Target: Peptidase M15A C-terminal domain-containing protein, from Gammaproteobacteria: MLALKDNTVKIPNGIALMFAMTVVDQIYEANGVETTVITSCQDGKHSLTSLHYAGQAFDVRTWTLPKGVSPKEIVRQIRAKLNIHFDVVLESDHIHVEFQPRYSE

Starting binder, a nanobody numbered sequentially along the chain shown: QVQLQESGGGLVQPGGSLRLSCAASGSNFTILYEGWYRQAPGKQRELVAAISSGGDTNYADSVKGRFTISRDNAKNTVYLQMNSLKPEDTAVYYCTAWVRTYQSDYWGQGTQVTVSS

Predicted complex (target, then binder):
């Protein structure tokens, strides 16, 4: 299930980003993680051009993944489900997901 | 611009079923993601179900196995089939869509669903 790190995490009511969060949660659950923790969205400190401030990105905690589960493989599975409209980037302690809709489709 | 119009709400007994519809209208628009949120009195608005333009679906844990989202592209209409309804499903249900053409979220006005004996 989806959870917020704490009450400072601010999530907008946007359907595209919520769809992506639920895809991540499904993949985490399939890999033995009961709780998918969103650590950042519109909150926190980011670059001035960050899509977090526009409500177009979120971060998901990776250190809850079981031993033997590769974060790189999780990123691959997320990319496959979200297609070209999302950029998915593995960082040191989280996965960064951002909504970047492509004009050609 | 795009307008979303919900229909199909109403009063139903526990264990009953309802089907909500959300028709999208406007000129020259493309929807990438759409779905349903609900809001009960005194609660925050929450996601119920979502569907991508590619047909992938996702559900809130509280409705999994009871609710089904689907889309008719020819009618620009998304549906929420709600089965095995419970009193806790009582809420105003809102249709929403992210429209690529305008890079914006659009919302319907809401339709009331009441599950009561």

Every structure and every change in binding described here was computed by a model that scores predicted interfaces; none of it was measured.

## Candidate 1: S52D + A97R

Both swaps sat in the binder's loops. S52, in CDR2, packed against the target's F19, a phenylalanine on a helix. A97, in CDR3, only grazed target I15.

Predicted affinity fell, and the starting design remained the incumbent. D52 still lay against F19 and R97 still only grazed I15. Binder Y33 gained an H-bond to target N83, and binder D105 gained one to the backbone of I15, but binder D56 lost its packing on F19. A likely cost was the charge D52 placed beside a greasy ring, though the two swaps were not separated.

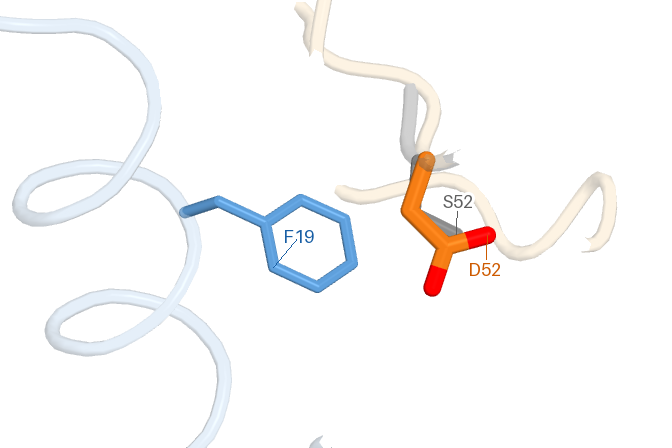
Close-up of S52D, with the old side chain in gray, the new one in orange and target F19 in blue. In every panel, a dashed line is a polar contact in that particular model; the text goes by what most predictions agree on, which may be fewer bonds.

## Candidate 2: G35F + A50L

G35, at the end of CDR1, had no side chain and touched target I15 only lightly. A50, at the start of CDR2, packed on the same isoleucine. Both swaps added bulk.

Predicted affinity fell sharply, and the incumbent stayed. The model could not settle on a binding pose, so there were no new contacts to read. Two larger side chains near I15 may simply have been too much to fit, but this pair could not show which mattered more.

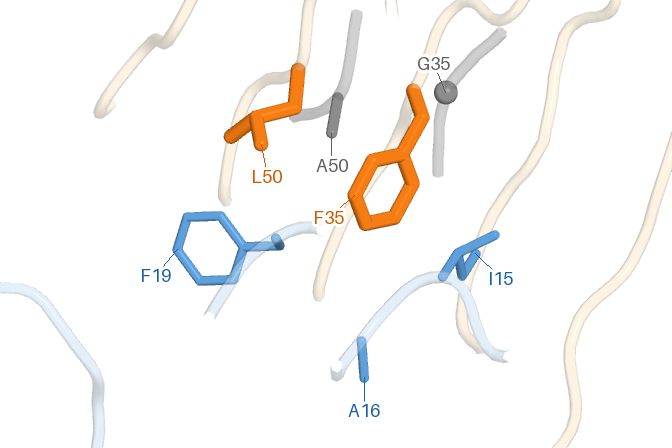
Close-up of G35F and A50L near target I15, A16 and F19.

## Candidate 3: T30I

T30, in CDR1, made no lasting contact with the target. The swap replaced a small polar side chain with a larger, greasy one.

Predicted affinity held level, so the incumbent was kept. I30 found no lasting contact either, which fits the flat result: with nothing from the target within reach, the change in polarity had little to act on.

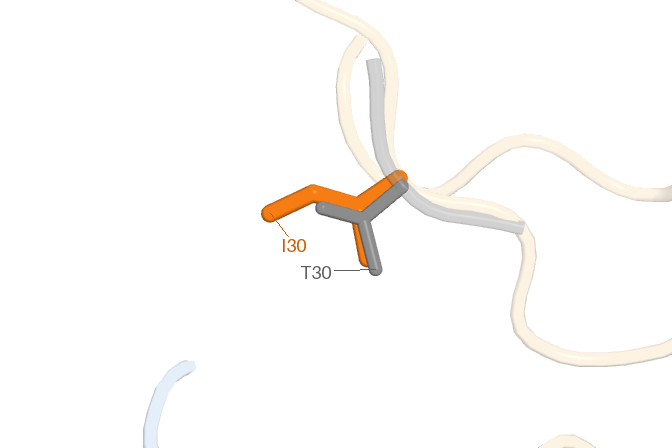
Close-up of T30I, where no target residue is close enough to be drawn.

## Candidate 4: S52L + T57I + T96Y

S52 packed on target F19, T57 in CDR2 brushed target Q26, and T96 in CDR3 packed on target I15. All three swaps brought in larger side chains.

Predicted affinity dropped a long way, and the incumbent was unchanged. No dependable pose emerged. The added size, spread over three contact points at once, may have kept the surfaces from closing, but the blame cannot be assigned to any one swap.

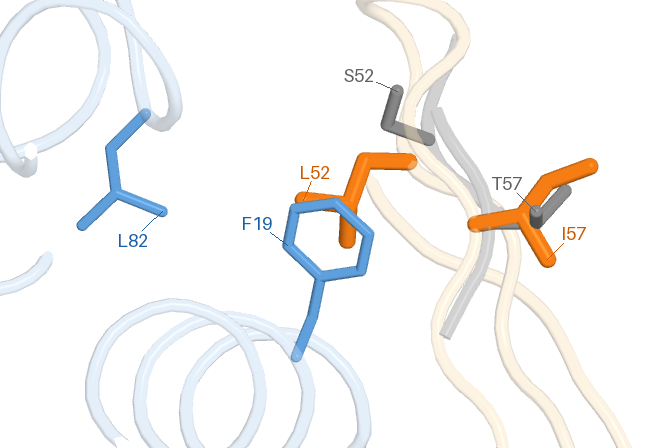
Close-up of S52L and T57I, laid onto the earlier design's pose, with target F19 and L82.

## Candidate 5: S52T + R100L + Q103R

S52 packed on target F19. R100, in CDR3, formed a salt bridge with target E105 and an H-bond to the backbone of target R102. Q103, further along CDR3, made no lasting contact.

Predicted affinity rose, and all three swaps were carried forward into a new incumbent. T52 kept the packing on F19, L100 packed on target Y103, and R103 lightly touched target P101. Binder Y33 gained an H-bond to target N83 and binder Y37 packed on I15, while binder D56 lost both its packing on F19 and its salt bridge with target K81. Greasy contact at position 100 may have been worth more than the charged pairing it replaced, although the swaps came as a set.

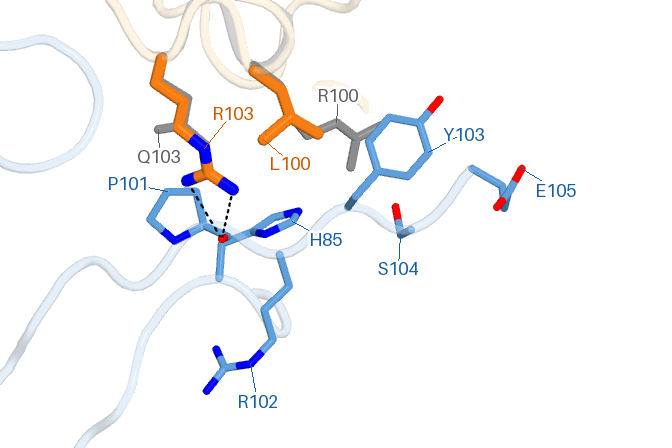
Close-up of R100L and Q103R with target H85, P101, R102, Y103, S104 and E105.

## Candidate 6: G35M

This swap revisited G35 alone, still a glycine lightly touching target I15, and gave it a long, flexible, nonpolar side chain.

Predicted affinity fell sharply; the incumbent held. Again the model found no reliable pose. Because nothing else changed, the loss belonged to position 35 itself, and the likeliest reason was size, since methionine is neither charged nor aromatic.

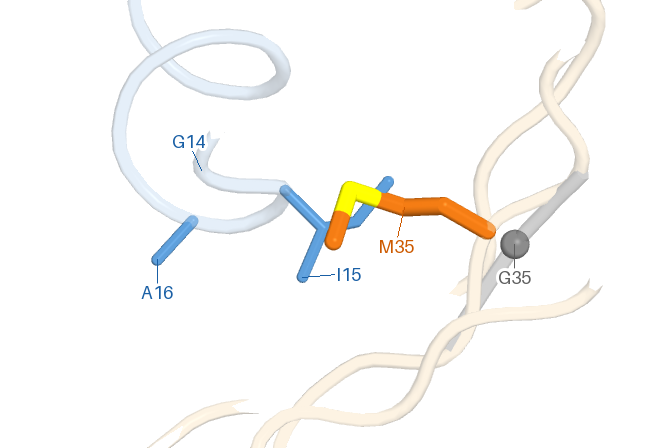
Close-up of G35M, laid onto the earlier design's pose, with target G14, I15 and A16.

## Candidate 7: L32Y + Y33S + N58I

L32, in CDR1, packed on target H85. Its neighbor Y33 packed on target I15, A16, F19, F86 and F99 and H-bonded to N83. N58, in CDR2, packed on target F19 and T22 and H-bonded to T22 and Q26.

Predicted affinity fell steeply, leaving the incumbent in place. The pose was lost. Serine at 33 gave up a large aromatic surface that had met five target residues, a plausible main cost, but the other two swaps could have contributed.

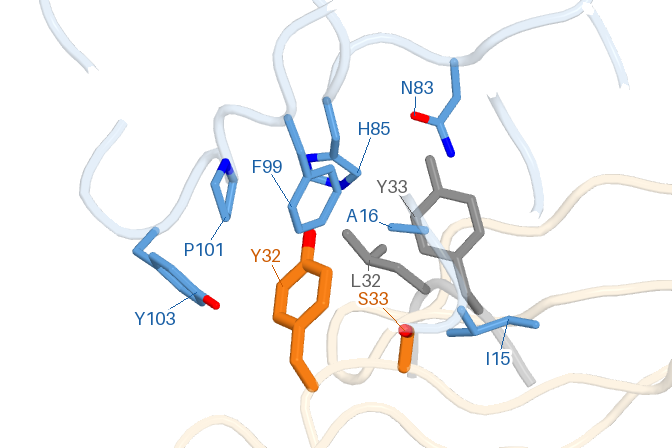
Close-up of Y33S and L32Y with target I15, A16, N83, H85, F99, P101 and Y103.

## Candidate 8: T30I + W98F

T30 still made no lasting contact. W98, in CDR3, packed on target F99 and P101, and its swap exchanged one aromatic ring system for a smaller one.

Predicted affinity rose, and both swaps joined the incumbent. F98 kept the contacts with F99 and P101, and I30 now packed on target Y103. Binder L47 picked up I15 and binder L100 picked up P101, while Y33 lost its packing on I15 and its H-bond to N83. I30's new nonpolar contact may have helped; the same swap had been neutral earlier, when it touched nothing.

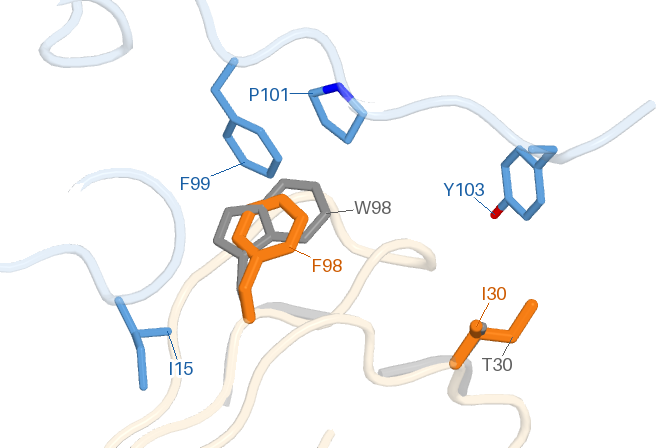
Close-up of W98F and T30I with target I15, F99, P101 and Y103.

## Candidate 9: T52F + T96W

T52, inherited from the incumbent, packed on target F19, and T96 packed on target I15. Each threonine gave way to a large aromatic residue.

Predicted affinity fell far, and the incumbent stood. No trustworthy pose came out. Both positions faced nonpolar target residues, so greasiness alone was evidently not enough; excess size is the likelier explanation, shared between the two.

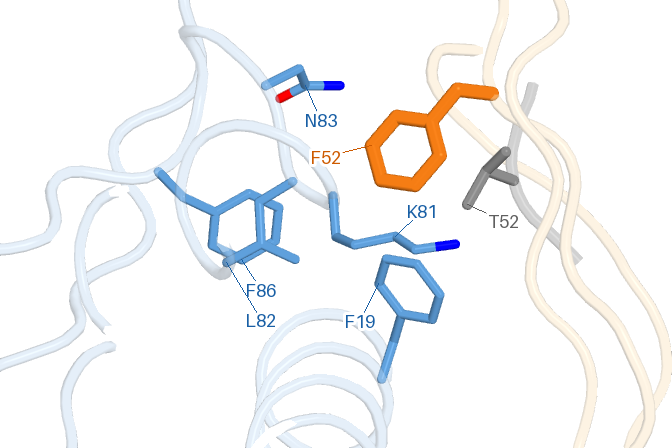
Close-up of T52F with target F19, K81, L82, N83 and F86.

## Candidate 10: L32F + L100F + R103K

L32 packed on target H85, and L100 on target P101, R102 and Y103. R103 by now H-bonded to the backbone of P101.

Predicted affinity fell, so the incumbent was retained. F32 kept H85 and added P101, and F100 kept all three of its partners. K103, however, lost the H-bond and only brushed target Y53. Y33 regained I15 as L47 lost it. The missing arginine H-bond is a reasonable suspect, since lysine preserved the positive charge but not the contact.

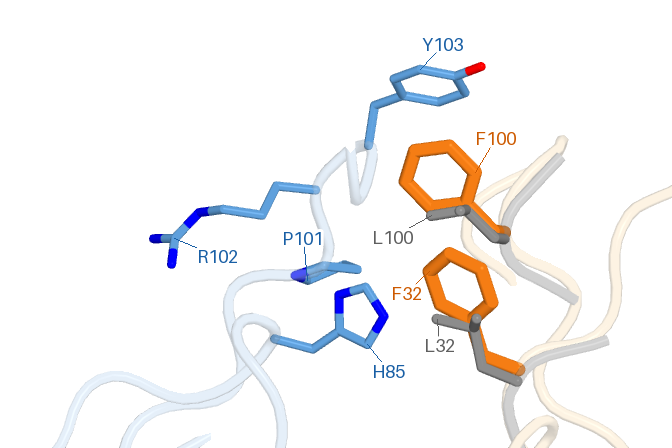
Close-up of L100F and L32F with target H85, P101, R102 and Y103.

## Candidate 11: L32A + N58D + R103K

L32 packed on target H85. N58 packed on F19 and T22 and H-bonded to T22 and Q26. R103 H-bonded to the backbone of P101.

Predicted affinity fell sharply, and the incumbent did not change. D58 kept every contact and added an H-bond to the backbone of target V23. A32 barely reached H85, and K103 only grazed Y103. Y33 H-bonded to N83 and packed on H85, which L100 also reached. The smaller alanine probably surrendered useful nonpolar contact, but the three swaps remained entangled.

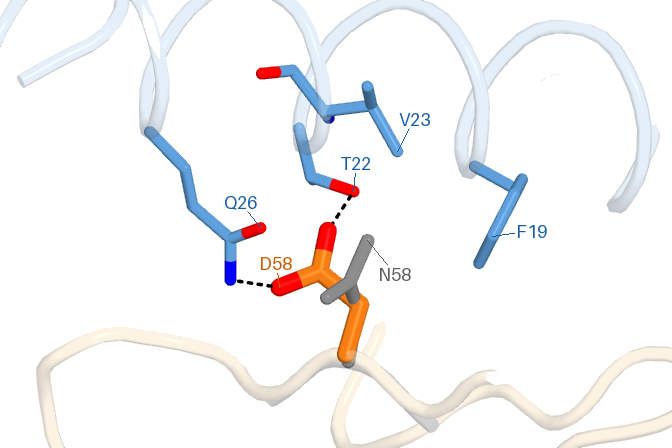
Close-up of N58D with target F19, T22, V23 and Q26.

## Candidate 12: I31F

I31, in CDR1, made no lasting contact with the target. The swap put an aromatic ring in its place.

Predicted affinity fell, and the incumbent stayed. F31 made no lasting contact either, while Y33 regained packing on I15 and R103 packed on P101. These contacts do not explain the loss.

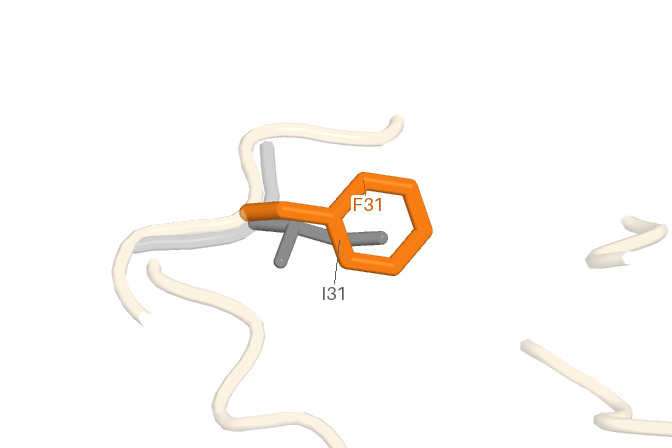
Close-up of I31F, where no target residue is close enough to be drawn.

## Candidate 13: G35W + F98V + L100Q

G35 touched target I15 lightly, F98 packed on F99 and P101, and L100 packed on P101, R102 and Y103.

Predicted affinity dropped heavily; the incumbent remained. The pose was not recovered. Tryptophan put great bulk where methionine alone had already failed, so size at 35 was probably enough to cause trouble, whatever the other two swaps added.

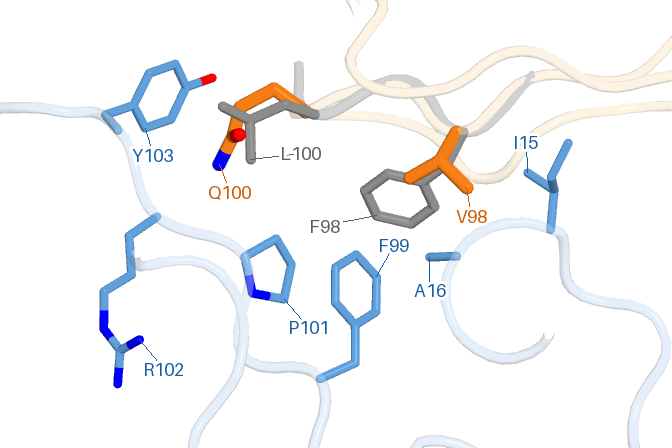
Close-up of L100Q and F98V, laid onto the earlier design's pose, with target I15, A16, F99, P101, R102 and Y103.

## Candidate 14: S104Q

S104, in CDR3, made no lasting contact with the target. Glutamine kept the position polar but made it longer.

Predicted affinity was essentially unchanged, and the incumbent was kept. Q104 found no lasting contact, consistent with a position the target hardly senses.

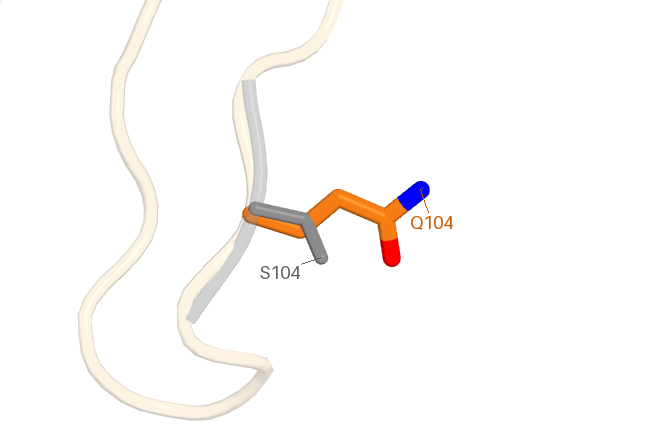
Close-up of S104Q, where no target residue is close enough to be drawn.

## Candidate 15: N58V

N58 packed on target F19 and T22 and H-bonded to T22 and Q26. Valine could keep the packing but not the side-chain H-bonds.

Predicted affinity rose, and N58V was carried forward into a new incumbent. V58 still packed on F19 and T22, with both H-bonds gone. A nonpolar side chain probably suited F19 better, and burying it avoided the cost of stripping water from a polar one.

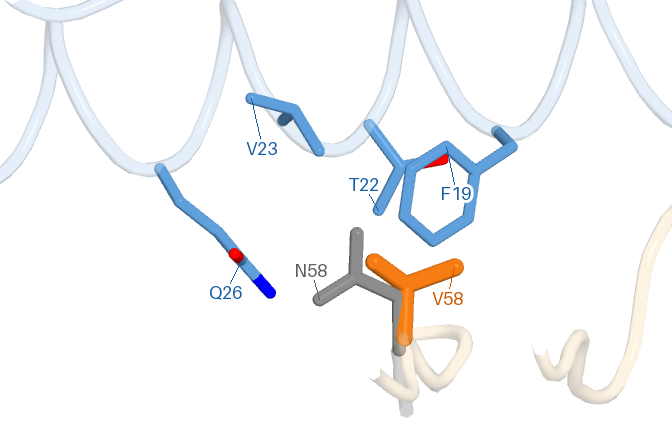
Close-up of N58V with target F19, T22, V23 and Q26.

## Candidate 16: E34D + L100Y + T101G

E34, in CDR1, lightly touched target I15. L100 packed on P101, R102 and Y103, and T101 beside it brushed Y103.

Predicted affinity fell, and the incumbent held. D34 still grazed I15. Y100 kept its packing and gained an H-bond to the backbone of Y103, but G101 touched nothing and R103 lost its H-bond to the backbone of P101. Binder A50 gained F19. The loss at R103 may have outweighed the gains, though no single swap can be held responsible.

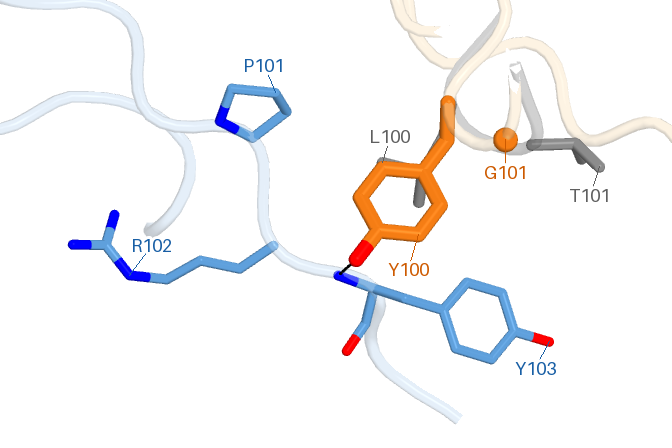
Close-up of L100Y and T101G with target P101, R102 and Y103.

## The best design

The best design was candidate 15, carrying T30I, S52T, N58V, W98F, R100L and Q103R. Its predicted affinity was far above that of the starting binder.

Final binder: QVQLQESGGGLVQPGGSLRLSCAASGSNFIILYEGWYRQAPGKQRELVAAITSGGDTVYADSVKGRFTISRDNAKNTVYLQMNSLKPEDTAVYYCTAFVLTYRSDYWGQGTQVTVSS

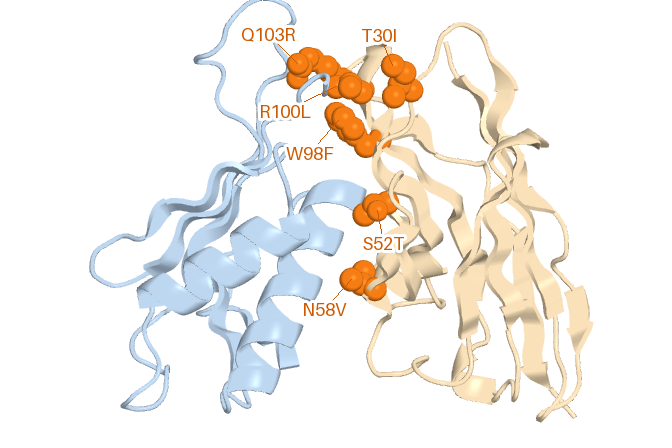
The whole final complex, with the target in pale blue, the binder in pale orange and the side chains that differ from the start as orange spheres.

## What this target wants from a binder

The predictions favor a largely nonpolar face with modest side chains. The clearest lesson is at 58, where valine alone improved on asparagine by packing against target F19 and T22 without H-bonds. Position 35 favors glycine: methionine failed alone, and phenylalanine and tryptophan failed in company.

At 52, threonine against F19 appeared in a winning set, while aspartate, leucine and phenylalanine appeared only in losing ones. Threonine at 96, against I15, likewise outlasted tyrosine and tryptophan, always in mixed sets. Small side chains look safest at both.

Toward target F99 to Y103, the favored pattern is phenylalanine at 98, leucine at 100 and arginine at 103, the last H-bonding to the backbone of P101. Lysine at 103 lost that bond in both sets that tried it. Leucine at 32, on H85, and tyrosine at 33, across I15, F19 and F99, are worth keeping, though their replacements were never tested alone.

Isoleucine at 30 seems useful only when it reaches Y103. Position 104 tolerated change, but 31 did not welcome phenylalanine, for reasons the contacts leave open. Binder D61 still sits near target D25, a like-charge pairing that no candidate addressed.